The target is an N-acetyltransferase domain-containing protein.

Target sequence: MNNMKIGIFSDDVEYDLSHFDCGEESLNTFLTAHLKRQHRGKFLRGYVLVASGEKPRVLGYYTLSGSCFEKAYLPSKTQQKRVPYKNVPSVTLGRLAIDKRFQGQGLGELLVTHALKTVYLASFAVGIHGIFVEALNDSAKNFYLKLGFIALQAENENTLFLPTKTIERLFAD

Starting binder sequence: MSKSRSFKRKFIRYILSRIVKSMRDDDGDEDEDDKIEIFIFILEELMKLFGISPSELEIDFIIAIIEEIKQ

All structures and binding effects described here were computed, not measured.

## Design 1

With K3→E + K8→G + E37→Q + L49→H in place, the binder was predicted to bind worse than the starting design. Glycine at binder position 8 gave up a salt bridge to target D173, although binder R5 formed one instead. Binder H49 kept a backbone hydrogen bond to target K117 but no longer packed against it. Glycine also tends to destabilize helices, which may have contributed.

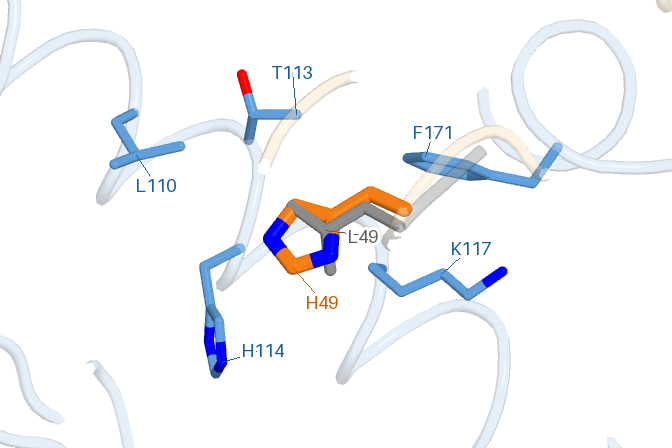
Binder swap L49→H near target T113, H114 and K117, with the old side chain gray, the new one orange and target residues blue. Dashes in these pictures mark polar contacts in a single prediction; the text follows the consensus of the predictions, so the two can differ.

## Design 2

Compared with the starting design, R18→K + I19→H + I38→F + F41→V showed a loss of predicted affinity. Binder F41 had lain against target M4, K5, I6, L49, L107 and L110, whereas the small valine reached only M4. Binder F38 lost target F102 and Q105. Poorer filling of this largely hydrophobic surface probably outweighed a new hydrogen bond from binder H19.

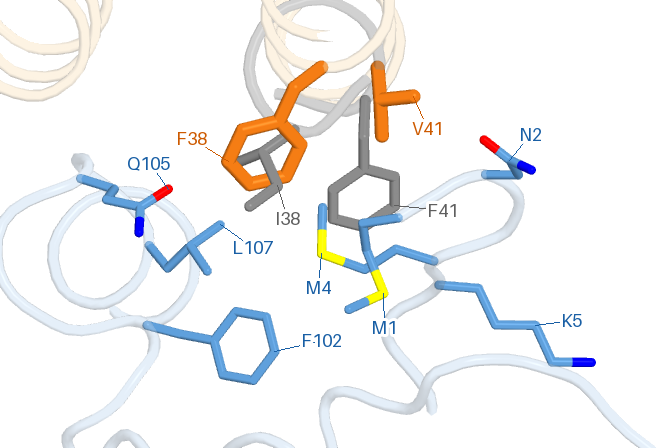
Binder swaps F41→V + I38→F near target M4, F102 and L107.

## Design 3

The I19→A + M23→A variant performed better in the predictions and became the best design so far. Binder I19 had only grazed target Q105 and G106, and M23 had no stable contact. After the trimming, binder S22 packed against target Q105. Small, helix-favoring alanines may have let the first helix settle against this target loop.

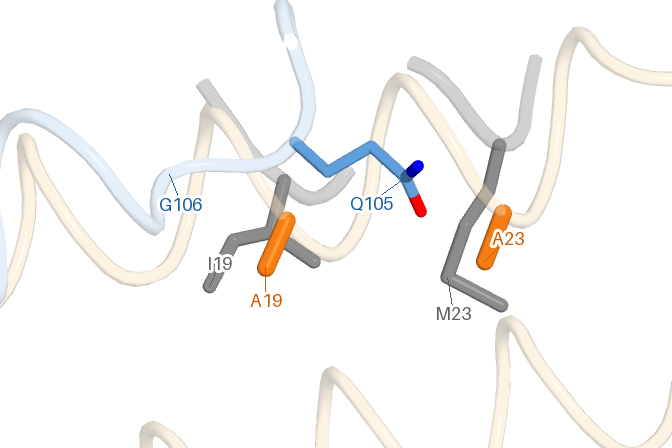
Binder swaps I19→A + M23→A with target Q105 and G106.

## Design 4

With S4→N + Y14→I + I15→V + E30→L added, the binder was predicted to bind better, and this became the best design so far. Binder E30, in a loop, had no stable contact, but leucine there packed against target F102 and Q105. Binder I14 and V15 kept their predecessors' partners, while R18 gained packing against target G104, G106 and E109. The added nonpolar contact is a plausible cause, though no swap was tested alone.

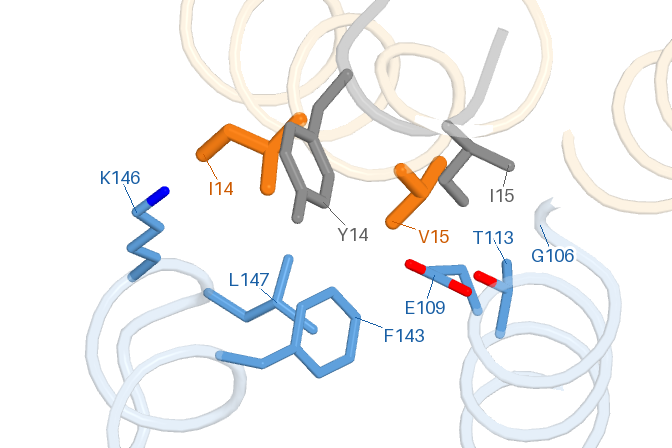
Binder swaps Y14→I + I15→V near target E109, K146 and L147.

## Design 5

Relative to the best design so far, now design 4, F7→A + L57→I lost predicted affinity. The ring of binder F7 had covered target T166, R169 and L170, while alanine merely brushed L170. Binder position 57 had no stable contact with either side chain, so the missing ring was the likelier cause.

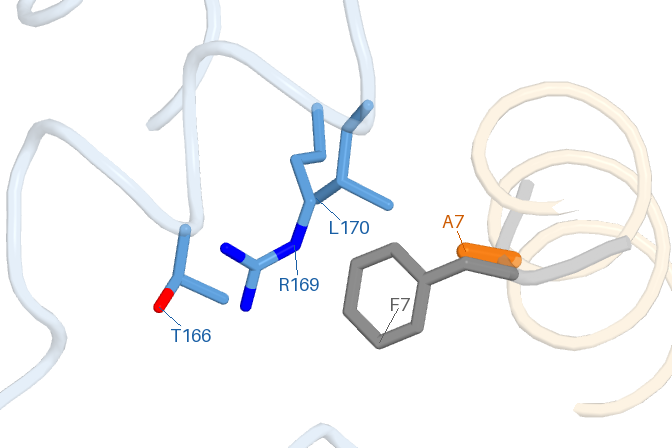
Binder swap F7→A beside target T166, R169 and L170.

## Design 6

The N4→Y + V15→H + L30→I + E37→F variant was predicted to perform far worse than the best design so far. It could not be placed reliably on the target, so contacts cannot explain the result.

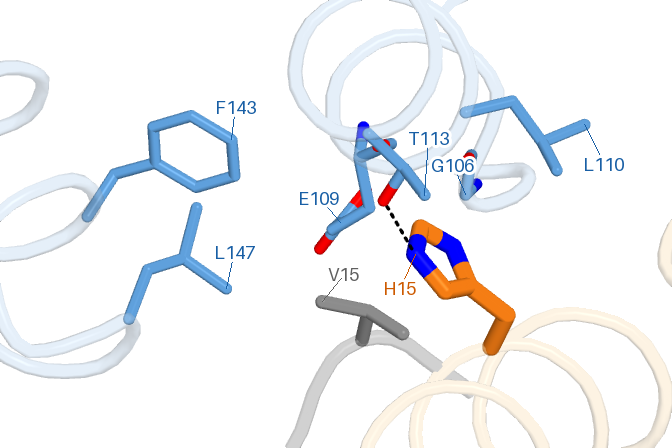
Binder swap V15→H near target E109, T113 and L147.

## Design 7

With F11→Q + D33→E + D34→E + E45→N in place, modelled binding was weaker. Binder F11 had sat among target T113, L116, L147 and L170, and glutamine retained only L170. A polar amide seems a poor match for this leucine-rich patch, and a new salt bridge from binder E34 to target R101 did not rescue the design.

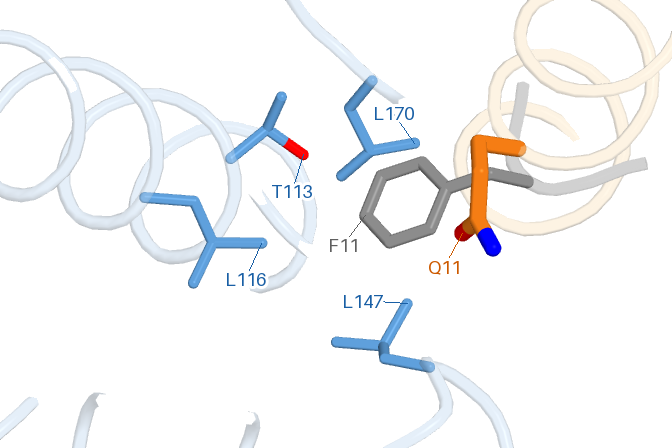
Binder swap F11→Q among target T113, L116, L147 and L170.

## Design 8

Compared with the best design so far, F11→L + I42→V + E45→D + L46→R showed a large loss of predicted affinity. Although hydrophobic, binder L11 made no lasting contact, suggesting that the site needs the ring's size and shape too. Binder R46 put a charge where leucine had packed against target L110 and T113, and it hardly engaged them. Binder I14 also lost its hold on target K146 and L147.

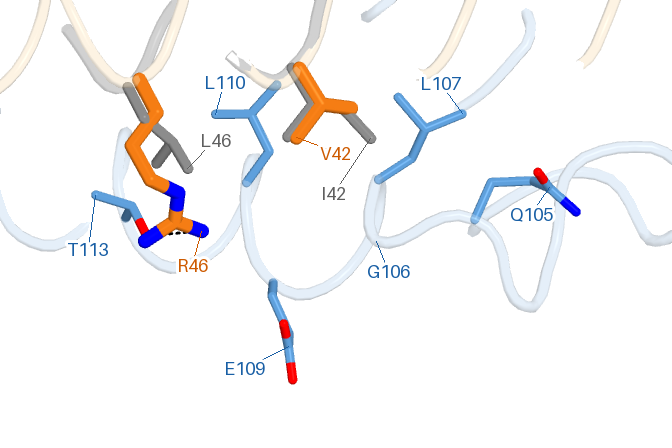
Binder swaps I42→V + L46→R near target L107, L110 and T113.

## Design 9

The F11→R + D34→E variant performed worse in the predictions. Binder R11 hydrogen-bonded to the backbone of target L147 but kept only L170 of the ring's packing partners, and binder I14 again lost its contacts. Binder E34 once more paired with target R101. These polar gains apparently could not replace a buried aromatic ring.

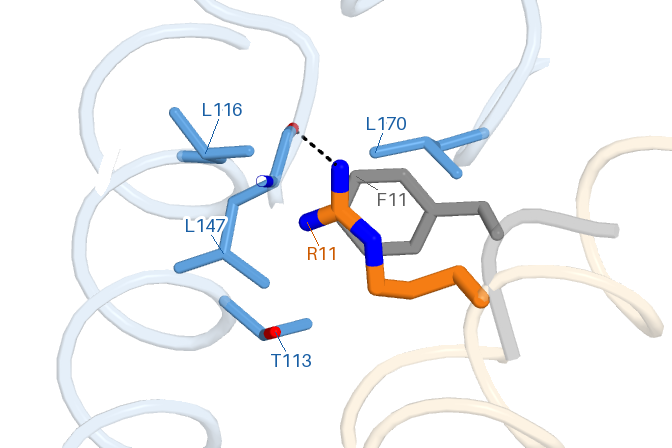
Binder swap F11→R among target T113, L116, L147 and L170.

## Design 10

With F7→Y + K8→R + F11→R + I38→V in place, the binder was expected to bind far worse. No reliable binding arrangement emerged. Binder F7, F11 and I38 had each packed against several target residues, but the loss cannot be assigned among the swaps.

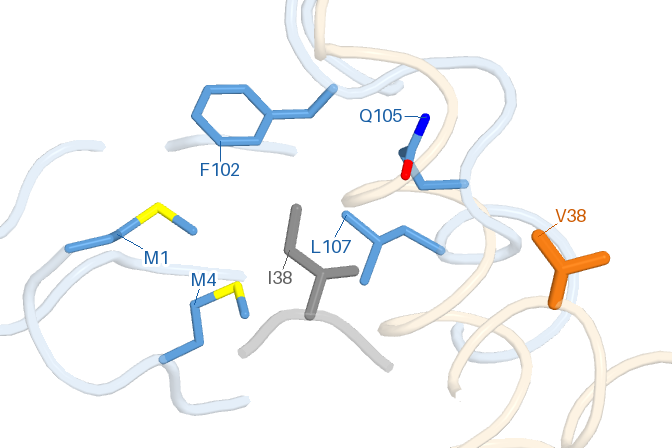
Binder swap I38→V near target M4, F102 and L107, with the variant overlaid on the earlier design's pose.

## Design 11

Against the best design so far, K8→R + F11→Q + R18→A + D34→E showed a large drop in predicted affinity. Binder Q11 again held only target L170. Alanine at binder position 18 removed the salt bridge to target E109 and the packing against G104 and G106. Binder R8 paired with target D173, but the first helix had probably lost too much support elsewhere.

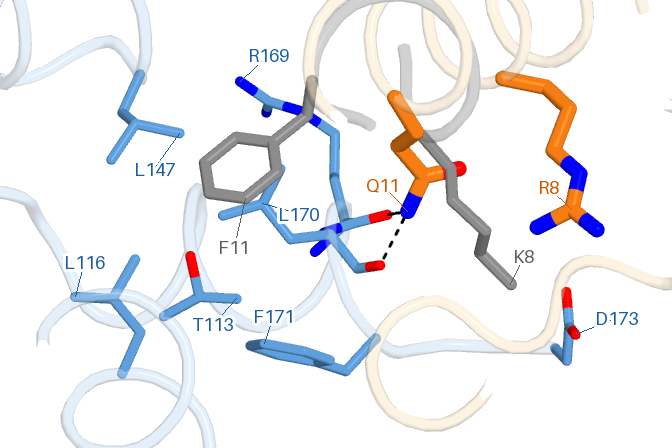
Binder swaps F11→Q + K8→R near target L147, L170 and D173.

## Design 12

The I38→L + L49→Q variant was predicted to perform worse than the best design so far. Binder L38 lost target M1 and F102, and binder Q49 lost target T113. Leucine and isoleucine differ only in branching, so shape may matter at position 38, though the polar swap at 49 could equally be responsible.

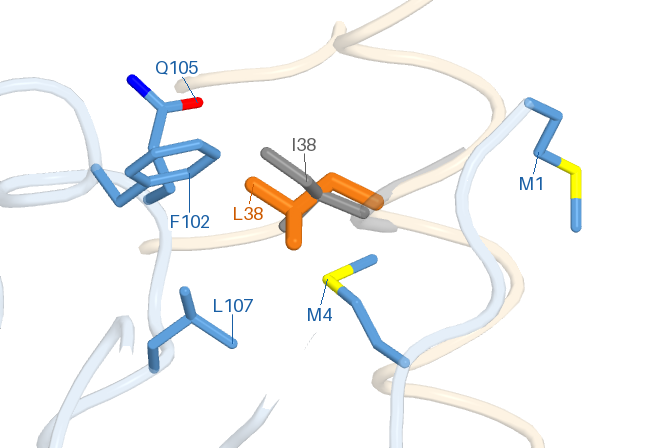
Binder swap I38→L near target M1, M4, F102 and L107.

## Design 13

With V15→I + L46→Q in place, predicted binding was about the same, and the swaps were not kept. Binder I15 additionally reached target L147. Binder Q46 preserved leucine's packing against target L110 and T113 and hydrogen-bonded to T113. A neutral polar side chain thus seemed tolerable here, although opposing effects could have cancelled.

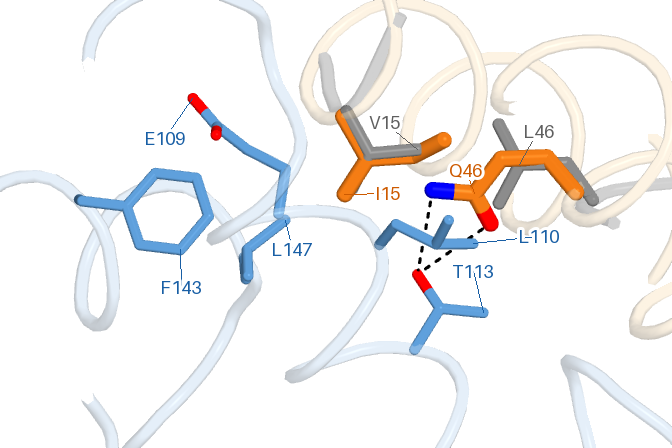
Binder swaps L46→Q + V15→I near target L110, T113 and L147.

## Design 14

Relative to the best design so far, I14→L + R18→F + I38→V + F50→Y showed a large loss of predicted affinity. Binder F18 still touched target E109 but could not pair with its charge, and lost G104 and G106. The shorter binder V38 missed target M1 and F102. Binder L14 and Y50 kept their partners, making positions 18 and 38 the more visible suspects.

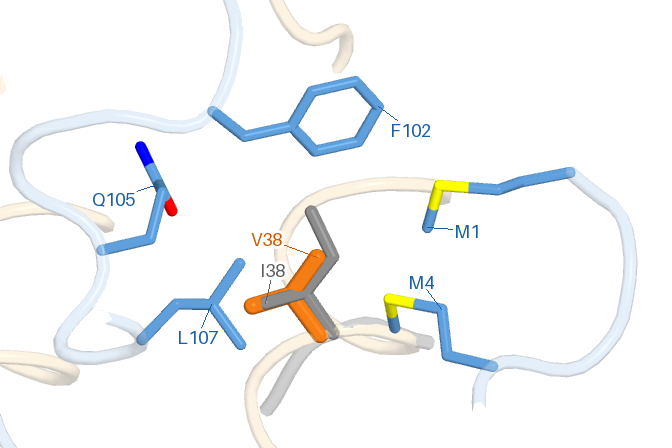
Binder swap I38→V near target M1, M4, F102 and L107.

## Design 15

The D34→T + L49→I variant was predicted to perform on par with the best design so far, and was not carried forward. Binder I49 kept target T113, H114 and K117 and added F171, suggesting that another branched hydrophobic residue fits here. Binder T34 largely let go of target M1, at no evident net cost.

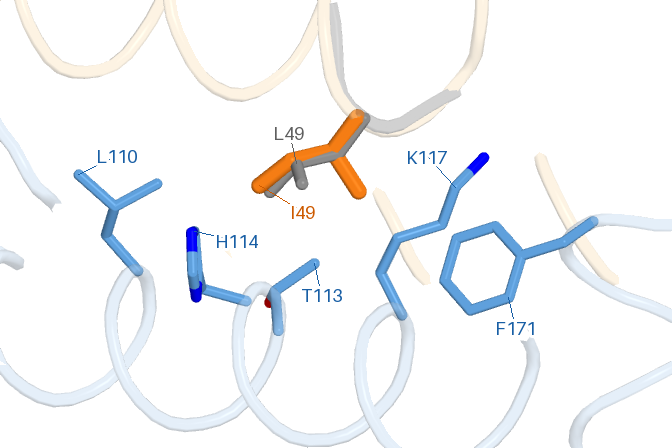
Binder swap L49→I near target T113, H114, K117 and F171.

## Design 16

With A19→G + E37→M + I38→V + L49→S in place, modelled binding was far weaker. The complex was too uncertain for its contacts to be read. Shrinking binder I38 and L49 while putting glycine into a helix could have harmed both packing and folding.

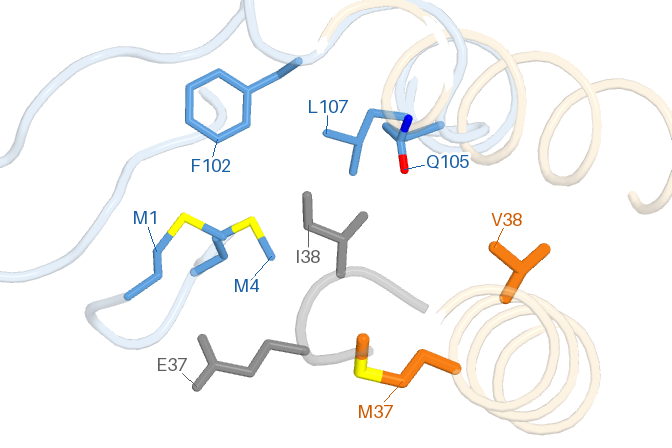
Binder swaps E37→M + I38→V near target M1, M4 and F102, with the variant overlaid on the earlier design's pose.

## Design 17

Compared with the best design so far, F7→Y + L30→F + I38→V + F41→Y lost predicted affinity. Binder Y7 and Y41 kept most of their packing and hydrogen-bonded to the backbones of target L147 and I6, respectively. However, binder V38 lost target M4 and F102, and binder R18 lost its salt bridge to target E109. Those losses may have outweighed the new bonds.

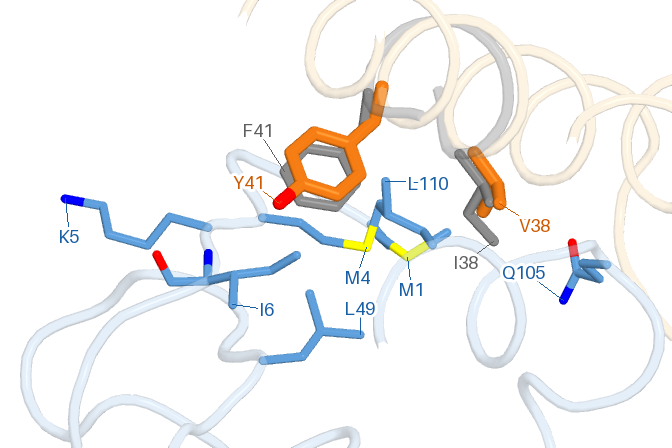
Binder swaps F41→Y + I38→V near target M4, I6 and L110.

## What the predictions favor

The best overall was design 4, predicted to bind far better than the start. It carried S4→N + Y14→I + I15→V + I19→A + M23→A + E30→L.

Final binder sequence: MSKNRSFKRKFIRIVLSRAVKSARDDDGDLDEDDKIEIFIFILEELMKLFGISPSELEIDFIIAIIEEIKQ

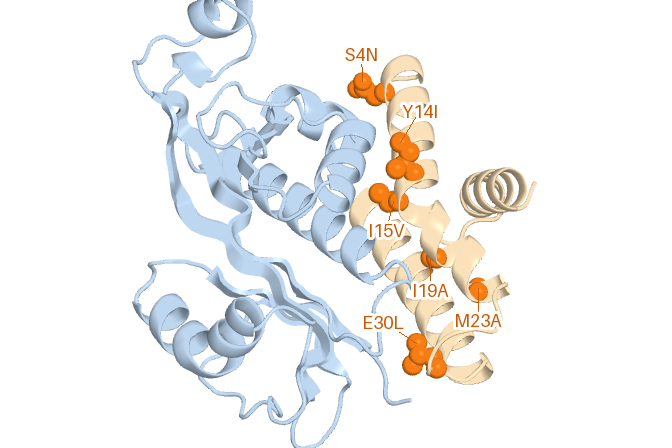
The final complex, with the target pale blue, the binder pale orange and side chains that differ from the start as orange spheres.

On the binder's first helix, the predictions favor phenylalanine at 7, over target T166, R169 and L170, and at 11, among target T113, L116, L147 and L170. They also favor a long positive side chain at 18, paired with target E109. Alanines at binder positions 19 and 23 helped as a pair, and leucine at 30, against target F102, belonged to another improving set.

On the second helix, they favor isoleucine at 38 and phenylalanine at 41, covering the target surface around M4 and L107. Leucine or isoleucine suited binder position 49, beside target H114 and K117, while 46 appeared to accept leucine or glutamine.

Since swaps always came in groups, these preferences are inferences. The predictions argue against shrinking the aromatic anchors, replacing F11 or I38 even with another hydrophobic residue, removing the charge at 18, or trading nonpolar packing for an extra hydrogen bond or salt bridge.